Biochemist: The target is a cupin type-2 domain-containing protein: MKKLIAAASLVILSTAIARAQTIEITPNASAPSALGDAKLFSGHVVVASLFPANEFTHGTGGHVTFAPGARTAWHTHPAGQMLIVTSGKGWVQQEGGEKREINSGDVVWIPVGVNHWHGATNKTGMGHIAISYMKEGKNVEWGKLVTDEEFVGQVPPRD

The starting minibinder is: VLELYSKEDFKYPEFALLALMVVYGEGVKYYPKTKIFKFKDEDGKEVELPFEEVYDKLEEREKR

Co-folded model of the target and the binder:
């Protein structure tokens, strides 16, 4: 009797492990989407929630699309953020640094605690994947919106 | 809404989605296999709009 109960328990554990190892596919563009919160974004933005944080990844995934002129507020990440530019042309800027162009195919690492913003350029929209890593249940600290002057005032002259 | 975008931006479904959501609300859905957007228009009528027709649809609407 006791030996049979122990064997059944091991079978249950194996079944749970097997279920957790099944590949999951979320079809393109099927993820829940919402317009960007006007407290966190300037201009037109759509956020698609790709995946939540879990005990294995410790990061959220989203796909963010910025119309021309749209951008995030200034913000920091307590565990950093990876951006993967999927379309168009954008800008990224850390506090005290130059505004830098990012293009489709670029990978952008935002280090822990670096105050920054990112978005489209003033003429071209931009889309990117964002992976925002978790620390103690948090992955972002939002600051002030980026003003129009801040957004365009550090763009190098065309010539 | 179209004044913010170029036709080149509409090569990507995510910009079409964003533009449609601004106009018709967050209920707009995109189906990648068929390349169709589905949403309710301002009268509550169900609409199925091919991706390649989104720019022209929005351009026509803005002329009204």

None of these binders has been made or assayed; all structures and outcomes are computed.

What do the binder swaps L18M and P32M do?

Structural biologist: The variant scores below the starting design. Binder Leu18, in helix 2, originally rests against target His44, Val45, Val46, Thr65 and Ala67, and the binder's loop residue Pro32 meets target Asn28 and Ala29. The variant has no reliable placement, and neither swap can be blamed alone.

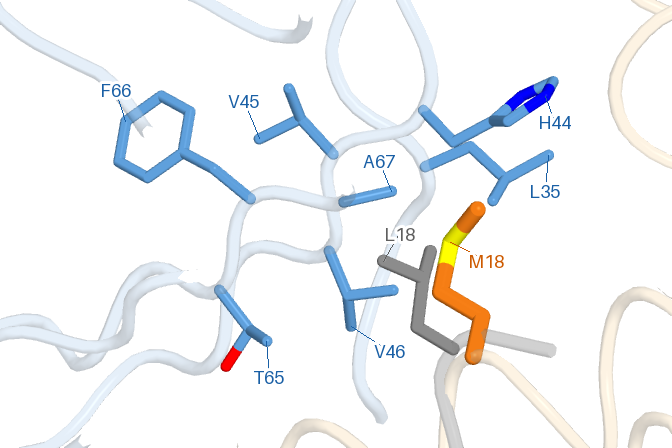
L18M, with the old side chain gray, the new one orange, and target residues including His44, Val46 and Thr65 blue. Here and below, any dashes link polar atoms that lie close in one sampled model; the discussion ignores those that don't recur across predictions.

Biochemist: And E26W with P32L?

Structural biologist: Predicted affinity falls. The binder's loop residue Glu26 lies against target Ala34 and Leu35, hydrogen-bonding to the latter's backbone. Tryptophan lacks that carboxylate, but with position 32 also changed and the pose uncertain, the cause stays open.

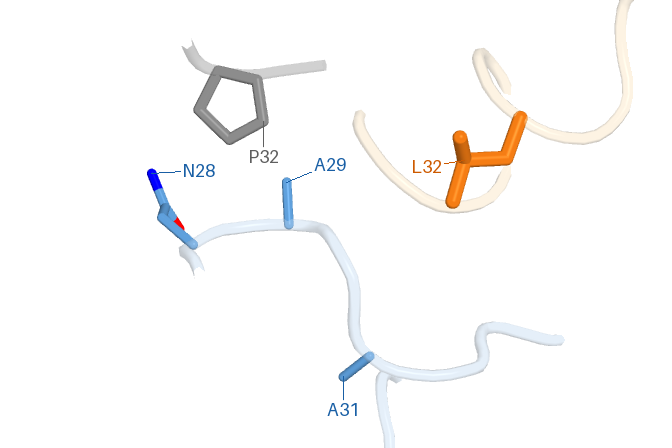
P32L laid onto the earlier pose, beside target Asn28, Ala29 and Ala31.

Biochemist: What about L4G and D9M?

Structural biologist: Together they are predicted to stabilize the complex, making this the current lead. At binder loop position 4, leucine's contact with target His44 gives way to a glancing touch on Pro68. In helix 1, binder Met9 packs against target Pro68, which aspartate only grazed; a nonpolar chain may suit that ring better. Binder Tyr5 also gains a hydrogen bond to target His44.

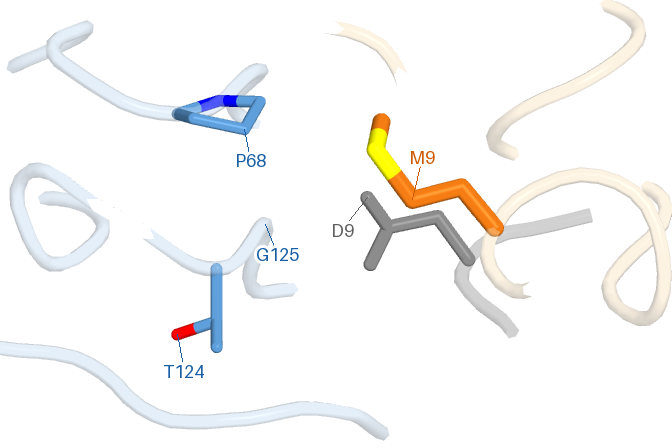
D9M near target Pro68, Thr124 and Gly125.

Biochemist: How do L18V and M21T fare?

Structural biologist: This variant is less likely to bind, by the model. Both swaps shorten helix 2 side chains: binder Leu18 on its patch, and Met21, which spans target Ser33, Ala34, Leu35 and Val46. Lost reach is plausible, but there is no dependable pose to show it.

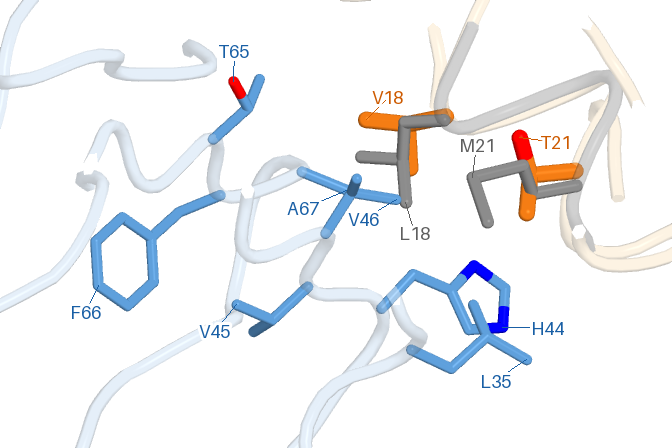
L18V and M21T with target Leu35, His44, Val46 and Thr65.

Biochemist: And E14D with V22Q?

Structural biologist: Predicted affinity rises, and both helix 2 swaps are kept. Binder Asp14 gives up glutamate's hydrogen bond to target Ser87, keeps Thr65 and adds Val46. Binder Gln22 loses valine's contact with target His44 and finds no steady partner. The pose shifts, and binder Gly4 now forms a backbone-to-backbone hydrogen bond with target Gly125, so the gain may come from reseating.

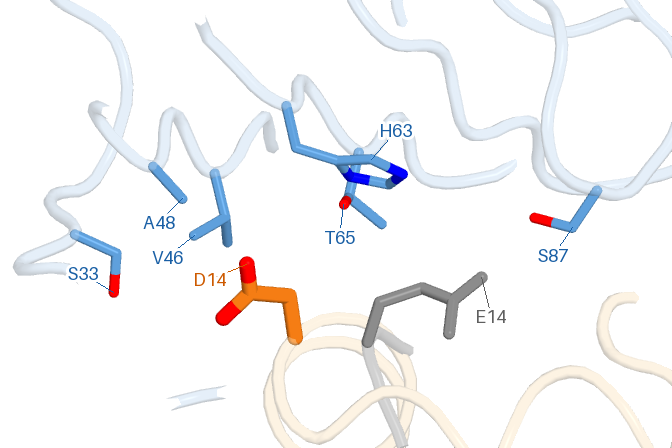
E14D among target Val46, Thr65 and Ser87.

Biochemist: What happens with Y5F and M21L?

Structural biologist: The pair scores far below the current lead. In the binder's loop, Phe5 meets target Ala67 and Pro68 just as tyrosine does. Binder Leu21, however, only brushes target Leu35 and His44, where methionine sits snugly.

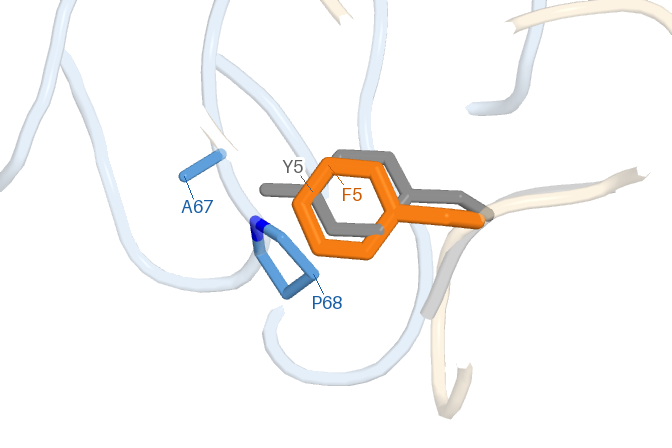
Y5F beside target Ala67 and Pro68.

Biochemist: E3R and L18A?

Structural biologist: They are expected to reduce affinity sharply. Binder loop position 3 merely trades a faint touch on target Lys123 for one on Pro68. Binder Ala18 retains target Val46 and Thr65 but loses His44, Phe66 and Ala67, suggesting that a methyl group is too small here.

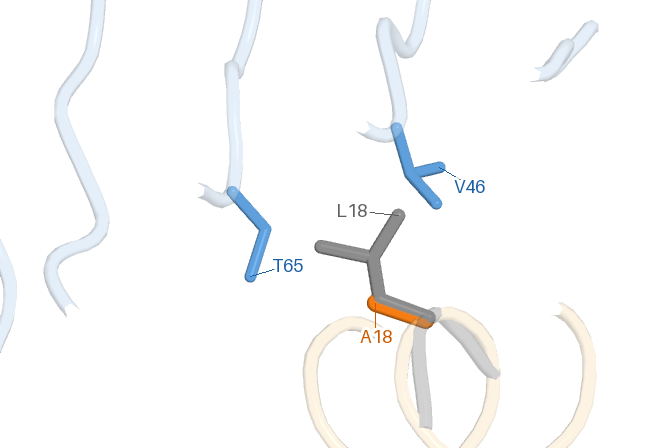
L18A by target Val46 and Thr65, with the old binder laid onto the new pose.

Biochemist: How about G4L with L18N?

Structural biologist: Binding is much less likely, by the model, and no trustworthy pose emerges. Leucine may disturb binder Gly4's backbone bond to target Gly125, while asparagine brings a polar amide to the largely nonpolar patch around target Val46.

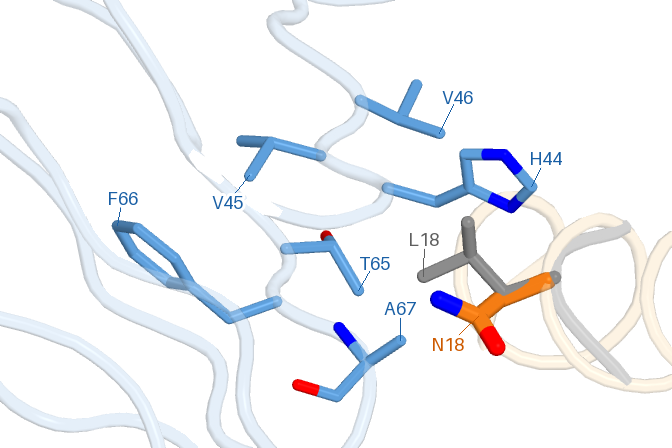
L18N laid onto the earlier pose, near target His44, Val46, Thr65 and Ala67.

Biochemist: What does M21L do alone?

Structural biologist: It is predicted to destabilize the complex. Where binder Met21 leans on target Leu35 and His44, leucine just grazes Leu35, and binder Glu26 loses its packing and hydrogen bond with target His44. Methionine's longer, unbranched chain probably fits this surface better.

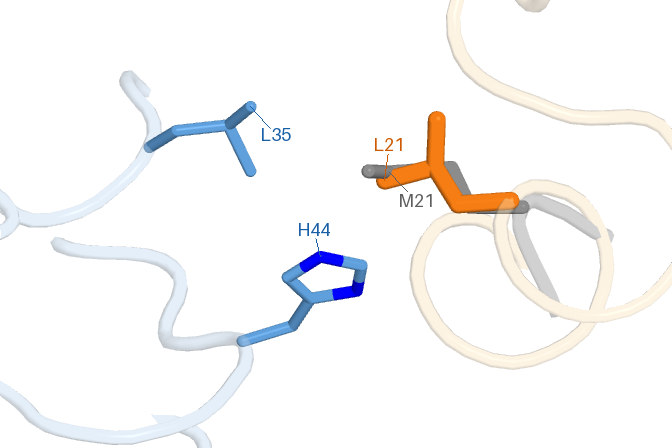
M21L beside target Leu35 and His44.

Biochemist: And G4L with D14L?

Structural biologist: Predicted affinity falls steeply. The binder loses the glycine bonded to target Gly125 and the aspartate lying against target Val46 and Thr65. Extra bulk could hinder either site, but the variant cannot be placed with confidence.

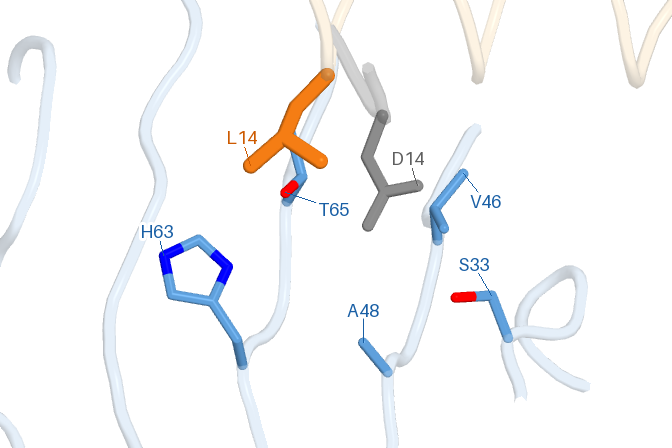
D14L among target Ser33, Val46, His63 and Thr65.

Biochemist: What about Y5R and E26G?

Structural biologist: They are predicted to destabilize the complex greatly. They remove the binder's ring from target Ala67 and Pro68, and its hydrogen-bonding glutamate from target His44. Either loss could matter; the new contacts are too uncertain to read.

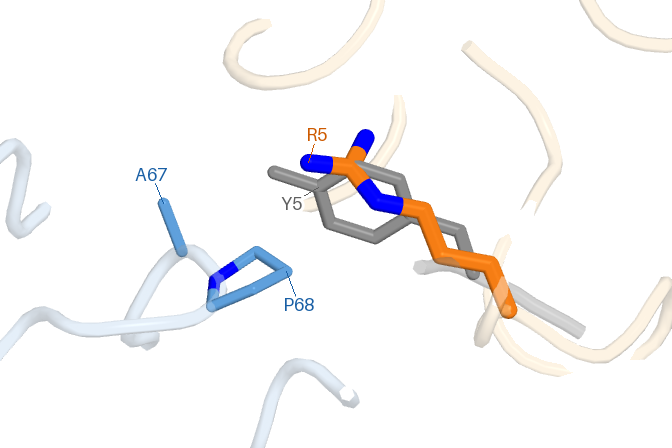
Y5R laid onto the earlier pose, by target Ala67 and Pro68.

Biochemist: How do F15T and L18V fare?

Structural biologist: This variant scores far above the current lead and replaces it. In helix 2, binder Phe15 covers target Thr65, Gly125 and Met126, whereas threonine hardly reaches Thr65. Binder Val18 keeps target Val46, Thr65 and Ala67, releasing His44 and Phe66. Meanwhile, binder Tyr5, Met9 and Tyr12 gain contacts with target Gly125, Gly88 and Ser87, respectively. Smaller side chains may let those residues settle closer. L18V scores lower alongside M21T in an earlier lead, so context seems to matter.

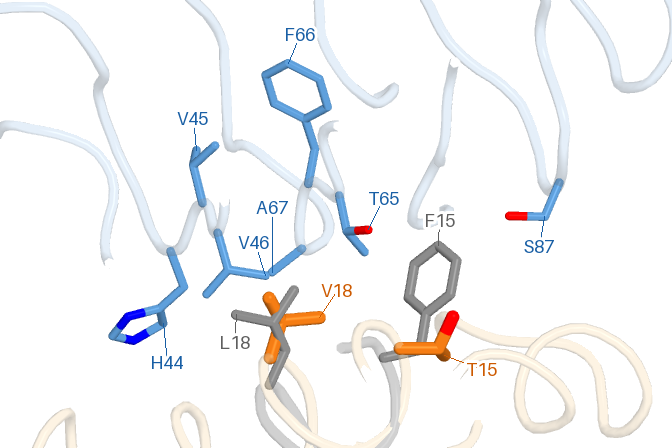
F15T and L18V with target Val46, Thr65, Ala67 and Ser87.

Biochemist: And Y5F alone?

Structural biologist: It is expected to reduce affinity. Binder Phe5 keeps tyrosine's contacts with target Pro68 and Gly125 and adds Ala67, so local packing does not explain the preference for the hydroxyl. Elsewhere, binder Asp14, Met21 and Pro32 slip off target Thr65, Val46 and Ser30, respectively.

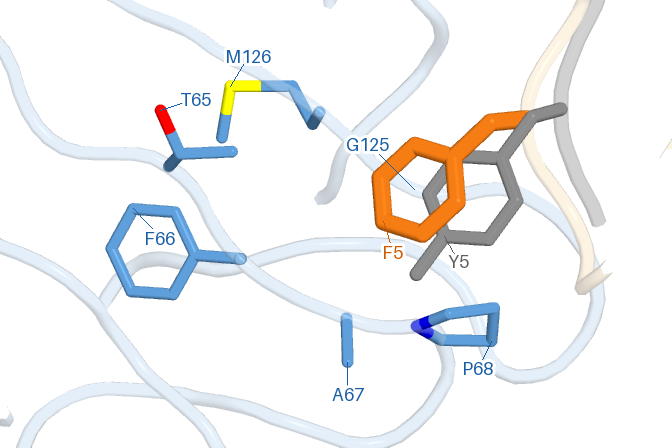
Y5F near target Ala67, Pro68 and Gly125.

Biochemist: D14E with M21A?

Structural biologist: The model makes binding far less likely. Binder Glu14 keeps target Val46 and reaches Ala48, but lacks aspartate's Thr65 contact and hydrogen bond to Ser33. Binder Ala21 meets target His44 instead of Leu35 and Val46. Side-chain length may matter at both positions.

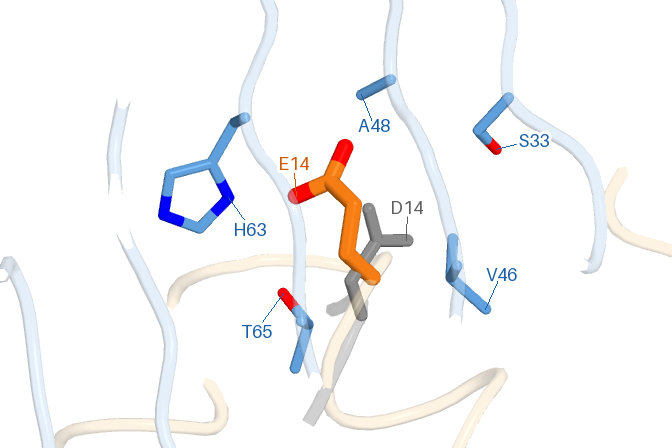
D14E among target Ser33, Val46, Ala48 and Thr65.

Biochemist: What do G4I and P32Y do?

Structural biologist: Predicted affinity drops a long way. In the current lead, binder Gly4 bonds to target Gly125, and binder Pro32 rests on target Ser30, Ala31 and Pro32. Replacing glycine and proline could reshape both loops, though no reliable pose confirms this.

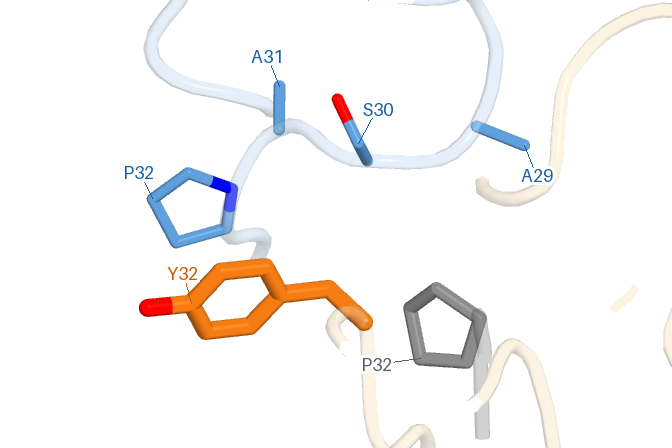
Binder swap P32Y beside target Ala29, Ser30, Ala31 and Pro32.

Biochemist: And Y12M with Q22V?

Structural biologist: They score far below the current lead. The binder's loop residue Tyr12 contacts target Ser87 and hydrogen-bonds to the Thr86 backbone; methionine meets His63 instead. Binder position 22 moves from target Ala67 to His44, which loses its hydrogen bond to binder Glu26. Those missing bonds may contribute.

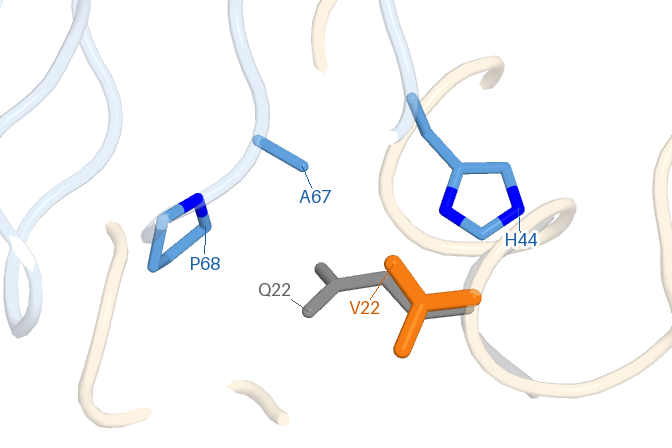
Q22V near target His44, Ala67 and Pro68.

Biochemist: What about L17H?

Structural biologist: It is expected to enhance affinity and is carried forward. This helix 2 position touches target Val46 before and after, so its own contacts do not explain the gain. Elsewhere, binder Lys11's backbone gains a hydrogen bond to target Asn28, and binder Tyr12 moves from target Ser87 onto His63 and Thr86, although binder Asp14 loses its bond to target Ser33.

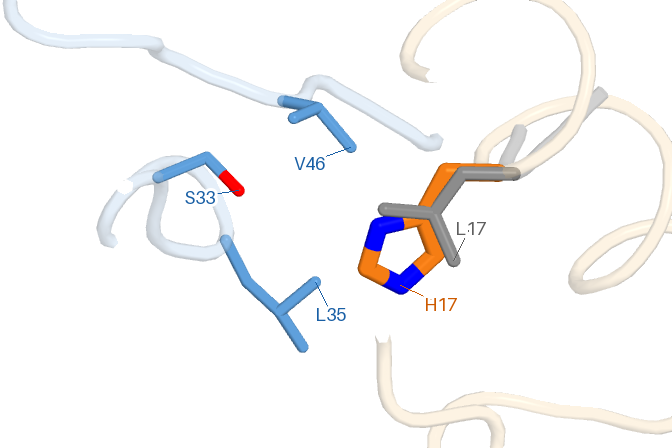
L17H beside target Ser33, Leu35 and Val46.

Biochemist: How do Y5N and E26P fare?

Structural biologist: They are predicted to destabilize the complex severely, leaving its arrangement uncertain. Asparagine probably cannot replace binder Tyr5's ring on target Pro68 and Gly125, and proline may distort the loop that holds binder Glu26 against target Leu35 and His44.

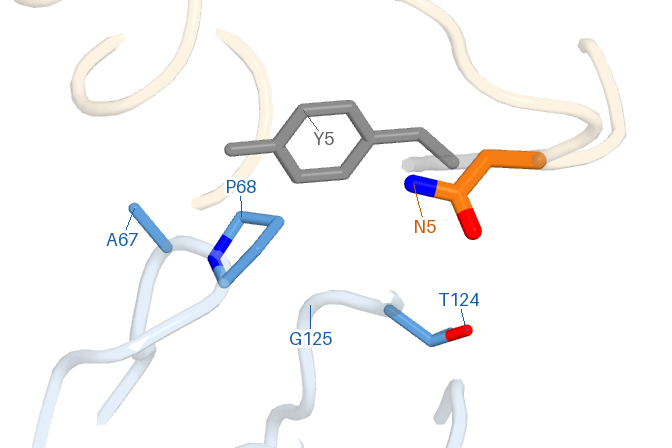
Y5N laid onto the earlier pose, near target Pro68 and Gly125.

Biochemist: Which design comes out best?

Structural biologist: The one carrying L4G, D9M, E14D, F15T, L17H, L18V and V22Q, which scores far above the start and has a confidently predicted interface: VLEGYSKEMFKYPDTAHVALMQVYGEGVKYYPKTKIFKFKDEDGKEVELPFEEVYDKLEEREKR

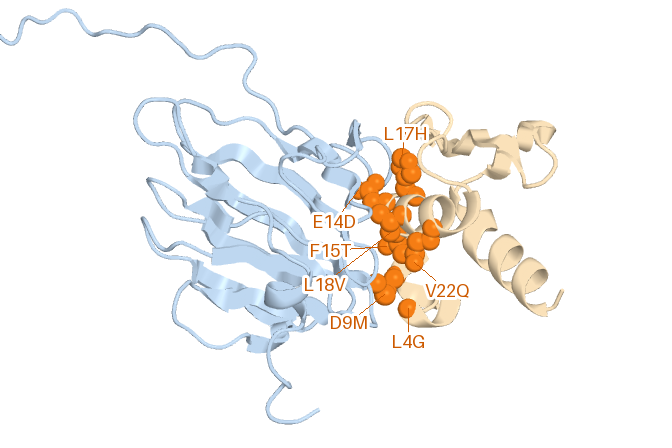
The final complex, with the target pale blue, the binder pale orange and side chains that differ from the start as orange spheres.

Biochemist: So what does this target want from a binder?

Structural biologist: The predictions favor compact helix 2 side chains around target Val46 and Thr65: binder Asp14, Thr15 and nonpolar Val18, with His17 alongside. Toward target Leu35 and His44, they favor the binder's long, flexible Met21 and its Glu26. Around target Gly125, the preferred binder offers Gly4 for a backbone hydrogen bond, with Tyr5 and Met9 for packing. Binder Tyr12 covers target His63 and Thr86, and binder Pro32 sits on target Ser30.

Single swaps support histidine over leucine at binder position 17, tyrosine over phenylalanine at 5, and methionine over leucine at 21. The other preferences rest on paired swaps and are less certain. With that caution, the predictions disfavor bulk at 4, 14 or 32, alanine or asparagine at 18, short residues at 21, and giving up the binder's Tyr5, Tyr12 or Glu26.